User: The target is a carrier domain-containing protein from Actinomycetes.

Target sequence: MTSTTSAIQSGSGAVRDQITERIIGALAQVLKKDAATLAPTTRLFDDLGLDSTTVLELLMRLEEDLEVEFDTEGLEQQHFETVQTLSEYVVDQLAD

Starting nanobody, numbered sequentially: QVQLQESGGGLVQAGGSLRLSCAASGTLGRILAMGWYRQAPGKERELVASIIRYTLPLYADSVKGRFTISRDNAKNTVYLQMNSLKPEDTAVYYCAVHIPSPSSKLDLAQYWGQGTQVTVSS

The two are predicted to dock like this:
Amino acid sequence: MTSTTSAIQSGSGAVRDQITERIIGALAQVLKKDAATLAPTTRLFDDLGLDSTTVLELLMRLEEDLEVEFDTEGLEQQHFETVQTLSEYVVDQLAD
Amino acid sequence: QVQLQESGGGLVQAGGSLRLSCAASGTLGRILAMGWYRQAPGKERELVASIIRYTLPLYADSVKGRFTISRDNAKNTVYLQMNSLKPEDTAVYYCAVHIPSPSSKLDLAQYWGQGTQVTVSS
Repeated sequence: MTSTTSAIQSGSGAVRDQITERIIGALAQVLKKDAATLAPTTRLFDDLGLDSTTVLELLMRLEEDLEVEFDTEGLEQQHFETVQTLSEYVVDQLAD
Repeated sequence: QVQLQESGGGLVQAGGSLRLSCAASGTLGRILAMGWYRQAPGKERELVASIIRYTLPLYADSVKGRFTISRDNAKNTVYLQMNSLKPEDTAVYYCAVHIPSPSSKLDLAQYWGQGTQVTVSS
């Protein structure tokens, strides 16, 4: 089993792709869906019907996977519009 | 133990406003989310609005621009200001609080109020 841990560094395109894959994986687990049905353009609320519980579970899984705690002061609902917009927010948080 | 005290529901004409409040008490610890869900007869419970981790508000598309969620941290109280009410907003509104489960940090313990009826007449 290959695992990439704590190595989120340089290479912005590769980092975004890795984050996108981790977000898709977390969504698949939280929603009990096949990851193959999820894509960067998937709308989290409109297509997947996220609610308060699923958003919280998603954040907790990502924080554990990435070994960080996101600062929710700058987090807005629009960051959860799609998998891609959430990936961009997460990448920005890790750069800080 | 967590106790939730809801208030503010009632009967109102379409276009009117109501303000719901929910005060949480008891062994709260770290509150991960507070908010409101609603359930109309024959429908599943749905998110209305919630504040995640004290700062992130979430809204259902059907209420964006009309409802505003806010929180008084000193009182552990969440408020839902409901403006421009429509008959389709008629439902029982439930306050919900999420905290970490005592048995696992990755599990959520969720507590619900008893619900307050909101009825919007045409």

Expert: All structures and outcomes here are computed rather than measured, with each substitution judged by how a prediction rates the interface.

User: What does Asp107Glu do in the binder's CDR3, where the aspartate has no steady target contact?

Expert: Predicted affinity is essentially unchanged, so the starting design remains the template, the best design so far. Glu107 only grazes target Met60, and contacts gained elsewhere may be offset by lost salt bridges to target Glu69.

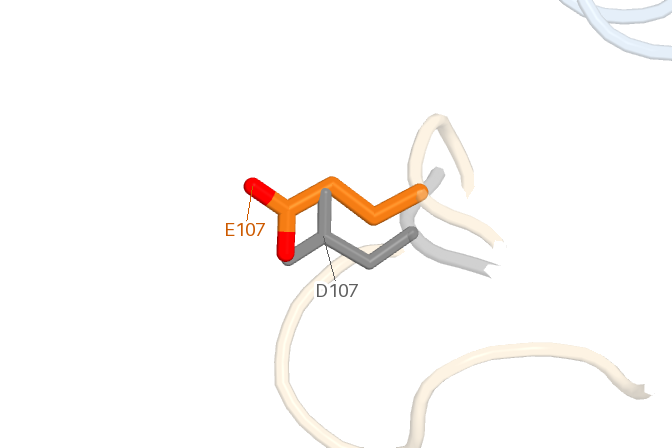
Asp107Glu, with the old side chain gray and the new one orange; target residues, blue in these close-ups, are too distant to be drawn. Dashes in these pictures mark polar contacts in a single prediction; a bond that most other predictions lack is treated as absent in the text.

User: Binder Ile52, in CDR2, rests against target Ser52. What about Ile52Thr?

Expert: It underperforms in silico, and no reliable pose emerges. Threonine is smaller and more polar, so it may give up useful nonpolar packing.

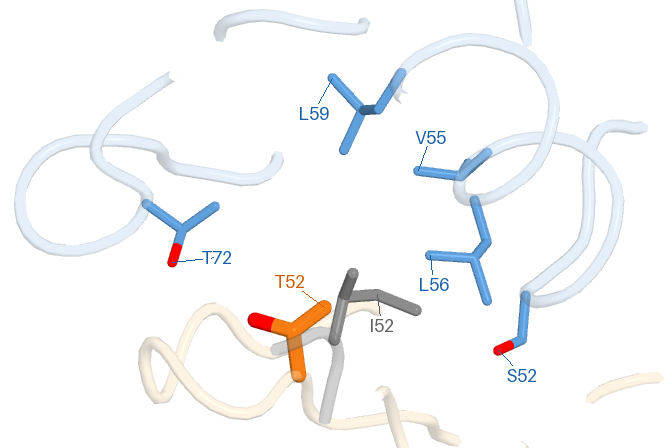
Ile52Thr, laid onto the template's pose, near target Ser52, Val55 and Leu56.

User: And Tyr59Lys? This CDR2 tyrosine hydrogen-bonds through its backbone to target Gln77.

Expert: Predicted binding is weaker, and the binder's placement becomes uncertain. Lysine has the same backbone, so that contact does not explain the result. The ring may help support the binder's own structure.

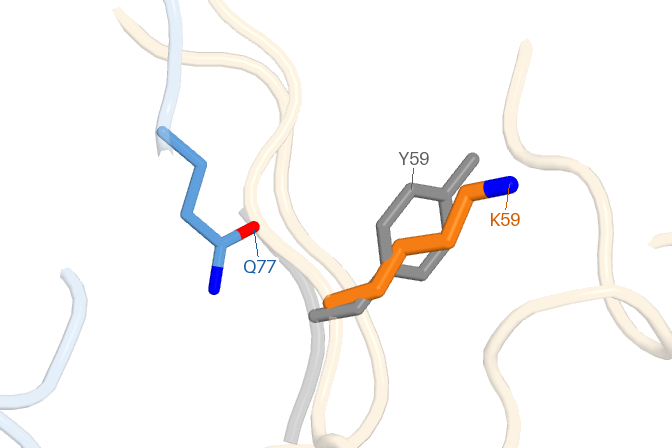
Tyr59Lys beside target Gln77.

User: Its neighbor Leu58 packs against target Val55 and Gln77. How does Leu58Lys fare?

Expert: It is expected to hurt, and the complex cannot be placed with confidence. A charge is probably costly to bury where leucine meets a partly hydrophobic surface.

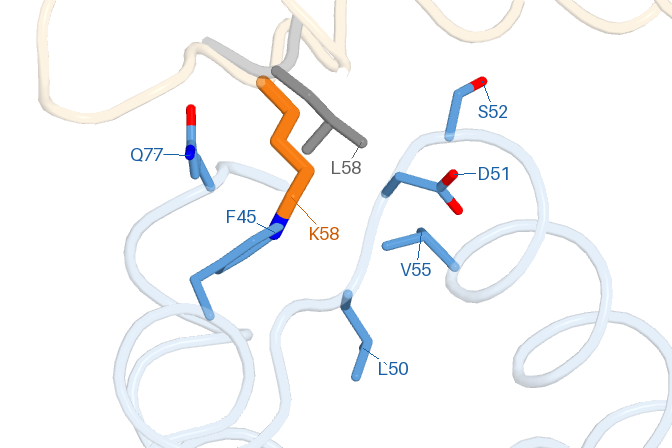
Leu58Lys, overlaid on the template's pose, near target Phe45, Val55 and Gln77.

User: Consider Arg53Met + Tyr59Thr in CDR2. Arg53 forms salt bridges with target Glu63 and Glu69, hydrogen-bonds to Phe70 and Thr72, and packs on Leu56 and Thr72. Tyr59 has its backbone bond to target Gln77.

Expert: Predicted affinity decreases, with no dependable pose. Methionine cannot form those salt bridges, but replacing Tyr59 has already proved unfavorable, so either substitution could be responsible.

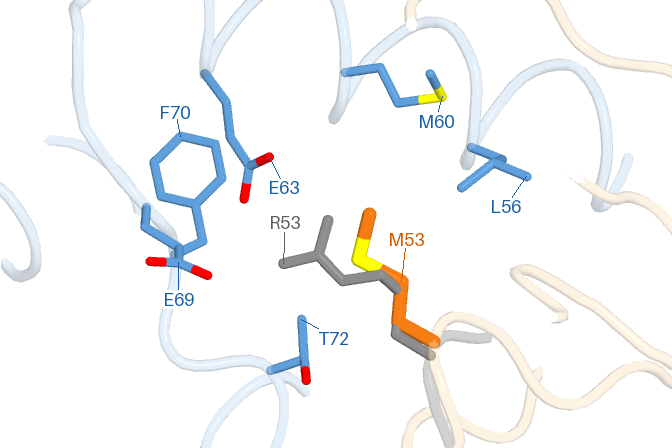
Arg53Met near target Glu63, Glu69, Phe70 and Thr72.

User: What about Ser50Met + Leu108Lys? Ser50 in CDR2 hydrogen-bonds to target Ser52, and Leu108 in CDR3 lies against target Leu56 and Met60.

Expert: The pair is predicted to diminish binding and yields no clear docking arrangement. Methionine removes a hydroxyl and lysine brings charge to a hydrophobic patch, both plausible costs that this candidate cannot separate.

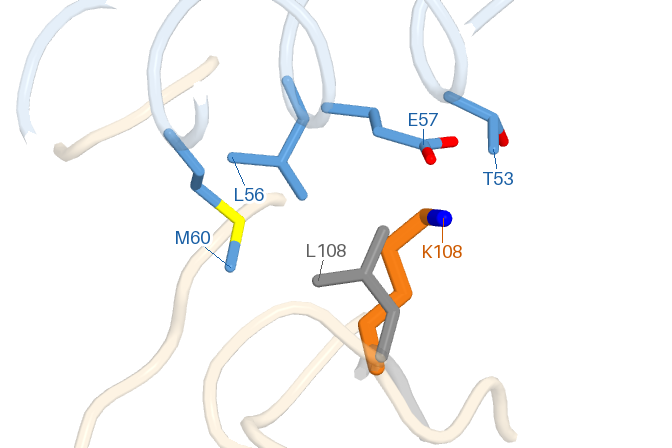
Leu108Lys near target Thr53, Leu56, Glu57 and Met60.

User: Next is Leu32Lys + Thr55Tyr. Leu32 in CDR1 touches target Leu56, while Thr55 in CDR2 hydrogen-bonds to target Thr72 and packs on Glu73.

Expert: This candidate underperforms in silico, and its pose is unresolved. Lysine may suit the target's leucine poorly, or tyrosine may be too long to reproduce threonine's close hydrogen bonds.

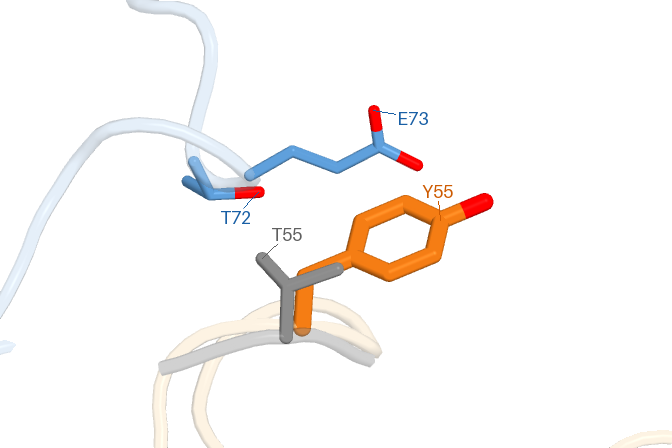
Thr55Tyr beside target Thr72 and Glu73.

User: And Leu56Phe + Leu108Val? The binder's Leu56, in CDR2, packs against target Leu75, Glu76 and Phe80, and Leu108 against target Leu56 and Met60.

Expert: Predicted affinity increases, and this becomes the template. Phe56 keeps the old contacts and adds target Gln77, while Val108 adds target Glu57. Elsewhere, binder Tyr37 gains a hydrogen bond to target Asp51 and binder Leu58 reaches target Phe45, though the salt bridges to target Glu69 disappear. Better hydrophobic fit is a likely reason, but neither substitution can be credited alone.

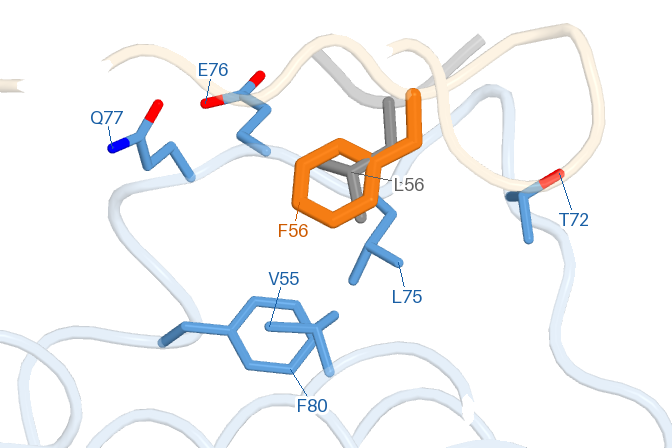
Leu56Phe among target Leu75, Glu76, Gln77 and Phe80.

User: Binder Leu58 now sits against target Phe45 and Gln77. What does Leu58Trp do?

Expert: Predicted binding is weaker. Tryptophan additionally touches target Asp51, Ser52, Val55 and Phe80, but binder Tyr37 and Ser50 lose their hydrogen bonds to target Asp51 and Ser52. The ring probably crowds that region. Together with the lysine result, this suggests a site for a medium-sized nonpolar residue.

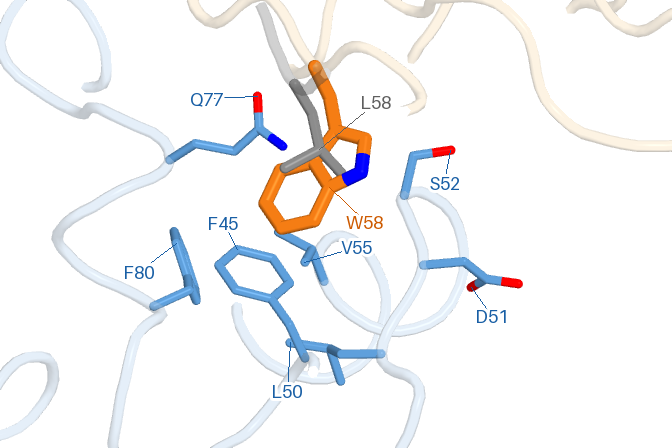
Leu58Trp among target Phe45, Asp51, Ser52, Val55, Gln77 and Phe80.

User: How about Phe56His + Leu106Phe? Phe56 covers target Leu75, Glu76, Gln77 and Phe80, and Leu106 in CDR3 meets target Met60 and Glu64.

Expert: Predicted affinity decreases sharply, leaving no trustworthy pose. Histidine may be too polar for the patch around target Phe80, although the added bulk at binder position 106 could also contribute.

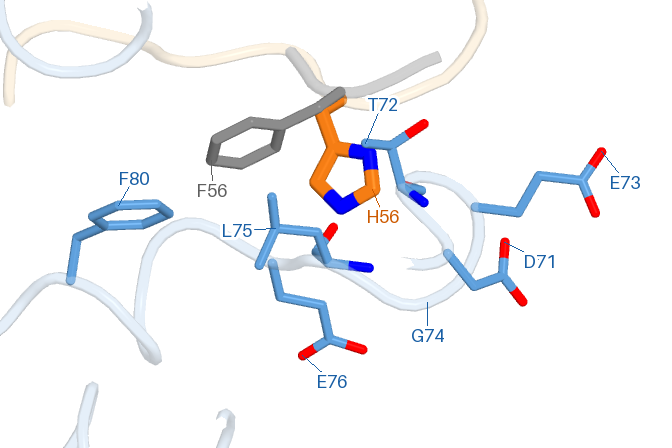
Phe56His, laid onto the template's pose, near target Leu75, Glu76 and Phe80.

User: Ala33 in CDR1 only brushes target Leu56. What happens with Ala33Phe?

Expert: It is expected to hurt. Phe33 packs against target Ser52, but binder Tyr37 and His98 lose hydrogen bonds to target Asp51 and Thr53, and Val108 leaves target Leu56. The ring seems to displace neighboring contacts.

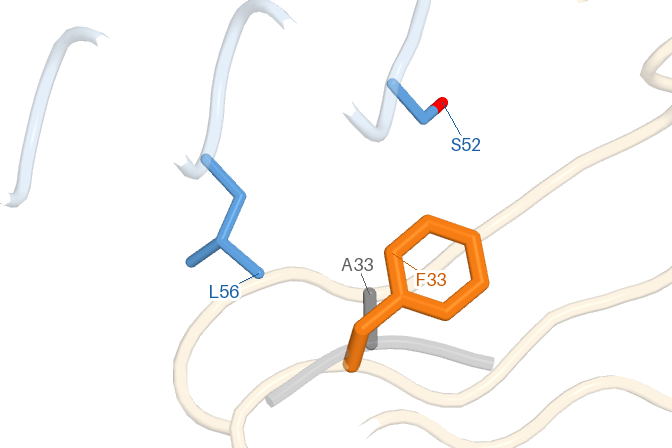
Ala33Phe near target Ser52 and Leu56.

User: Gln110 in CDR3 hydrogen-bonds to target Thr53. What about Gln110Arg?

Expert: It outperforms the template in silico and is carried forward. Arg110 keeps that hydrogen bond and adds a salt bridge to target Asp51, while binder Asp107 gains one to target Arg61. A long, positive side chain likely suits this acidic spot because it can pair with the charge while still donating to the threonine.

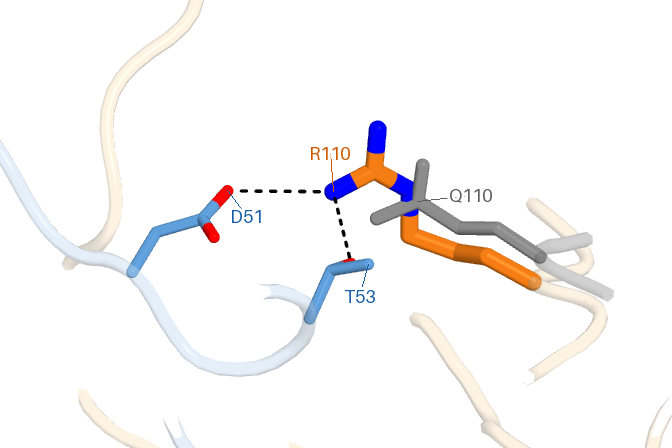
Gln110Arg beside target Asp51 and Thr53.

User: And Val108His, where the valine packs against target Leu56, Glu57 and Met60?

Expert: Predicted binding is much weaker. His108 retains only target Leu56, and the hydrogen bonds from binder Tyr37 and Ser50 are lost. A polar ring apparently fits this surface less well than an aliphatic side chain does.

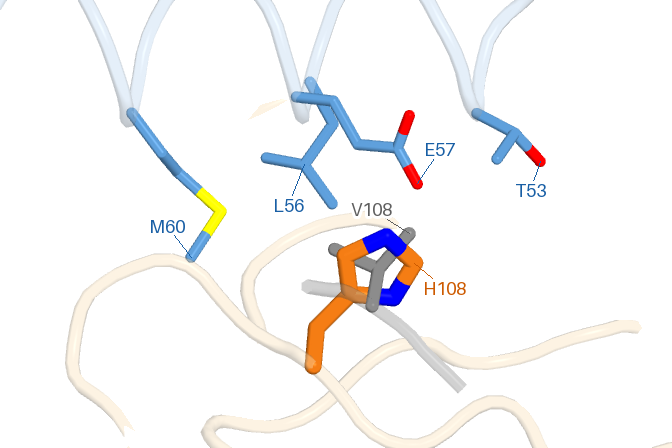
Val108His near target Thr53, Leu56, Glu57 and Met60.

User: Take Thr55Ala + Phe56Val. Thr55 hydrogen-bonds to target Thr72 and the Glu73 backbone, and Phe56 lies on target Leu75, Glu76, Gln77 and Phe80.

Expert: The pair is predicted to diminish binding greatly, and no convincing complex forms. Alanine lacks the hydroxyl and valine covers less surface than the ring, so either or both may loosen CDR2's hold.

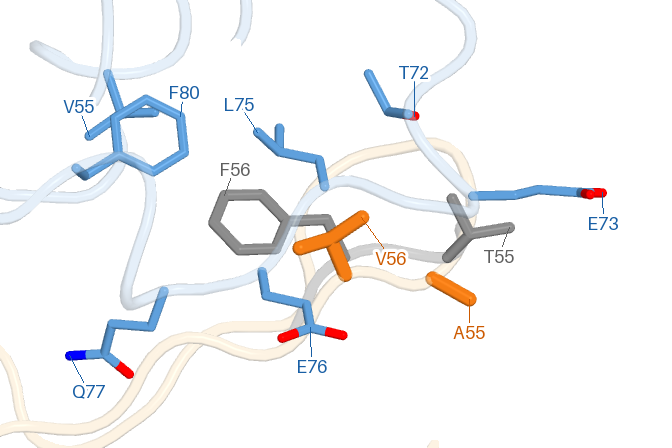
Phe56Val and Thr55Ala near target Thr72, Glu73, Leu75 and Phe80.

User: What does Asp107Glu do on the current template? Asp107 now forms a salt bridge with target Arg61 and sits near the like-charged target Glu57.

Expert: This time it is expected to help, and it joins the template. Glu107 packs against target Glu57, with neither the close charge repulsion nor the salt bridge evident. The longer side chain may move its charge to a better place. Since it makes little difference in the starting design, its value seems to depend on the surrounding substitutions.

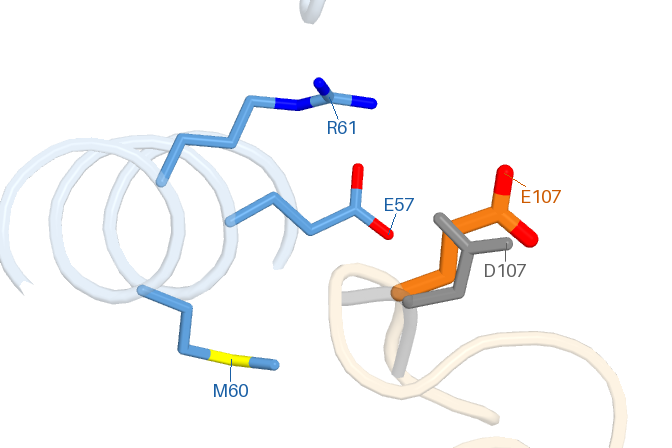
Asp107Glu near target Glu57, Met60 and Arg61.

User: How does Ser50Thr + Tyr59Gly fare? Ser50 hydrogen-bonds to target Ser52, and the Tyr59 backbone to target Gln77.

Expert: Predicted affinity decreases. Both bonds survive and Thr50 also packs on target Ser52, but binder Leu47 loses target Asp51, and binder Ile52 shifts from target Ser52 to Val55. Threonine's methyl may nudge its neighbors, or removing the tyrosine ring may loosen the binder.

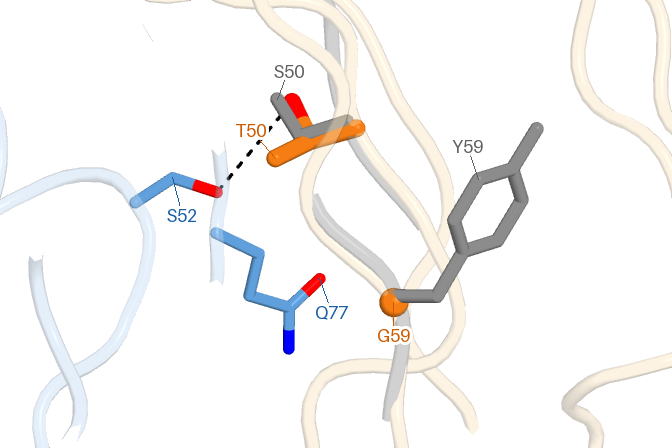
Ser50Thr and Tyr59Gly beside target Ser52 and Gln77.

User: And Pro57Ile + His98Glu? Pro57 in CDR2 hardly contacts target Gln77. His98 in CDR3 hydrogen-bonds to target Thr53 and packs on Thr53 and Leu56.

Expert: Predicted binding is stronger, making this the template. Ile57 still only skims target Gln77, whereas Glu98 keeps histidine's contacts and adds a hydrogen bond to the target Thr53 backbone. Binder Ile52 gains target Val55, and Tyr37 loses its hydrogen bond to target Asp51. A carboxylate is a good acceptor for a backbone amide, which may explain the gain, but replacing proline could also relax CDR2.

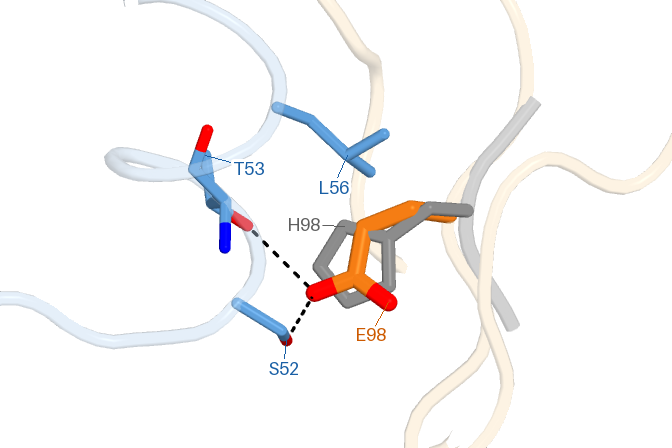
His98Glu near target Ser52, Thr53 and Leu56.

User: Which design is best overall?

Expert: That last template, which carries Leu56Phe + Pro57Ile + His98Glu + Asp107Glu + Leu108Val + Gln110Arg. It far outperforms the starting design in silico, with a confidently modelled interface.

Final sequence: QVQLQESGGGLVQAGGSLRLSCAASGTLGRILAMGWYRQAPGKERELVASIIRYTFILYADSVKGRFTISRDNAKNTVYLQMNSLKPEDTAVYYCAVEIPSPSSKLEVARYWGQGTQVTVSS

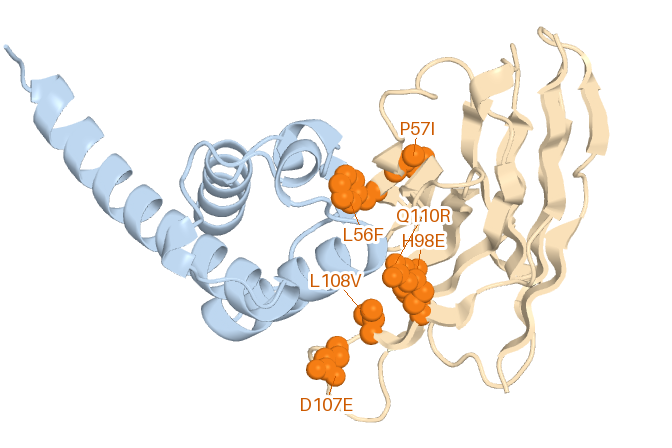
The final complex, with the target pale blue, the binder pale orange and the side chains that differ from the start as orange spheres.

User: What does this target want from a binder?

Expert: The predictions favor well-fitted hydrophobic residues on two patches. Target Leu56 and Met60 take a compact aliphatic side chain at binder position 108, with Leu32 and Ile52 also covering the target's leucine. Around target Leu75, Phe80 and Phe45, they favor phenylalanine at binder position 56 and leucine at 58.

Polar contacts surround these patches. Binder Arg110 pairs with target Asp51, Arg53 with target Glu63, and Lys105 with target Glu64. Binder Glu98 hydrogen-bonds to target Thr53, and Thr55 to target Thr72 and Glu73. Glutamate is preferred at binder position 107 in the later context, and Tyr59 is best retained. The support for positions 32, 53, 55, 56 and 98 comes from paired substitutions, and Lys105 is untested.

The predictions disfavor polar or charged replacements at binder positions 52, 58 and 108, and large rings at 33 and 58, which add contacts of their own while disrupting nearby hydrogen bonds.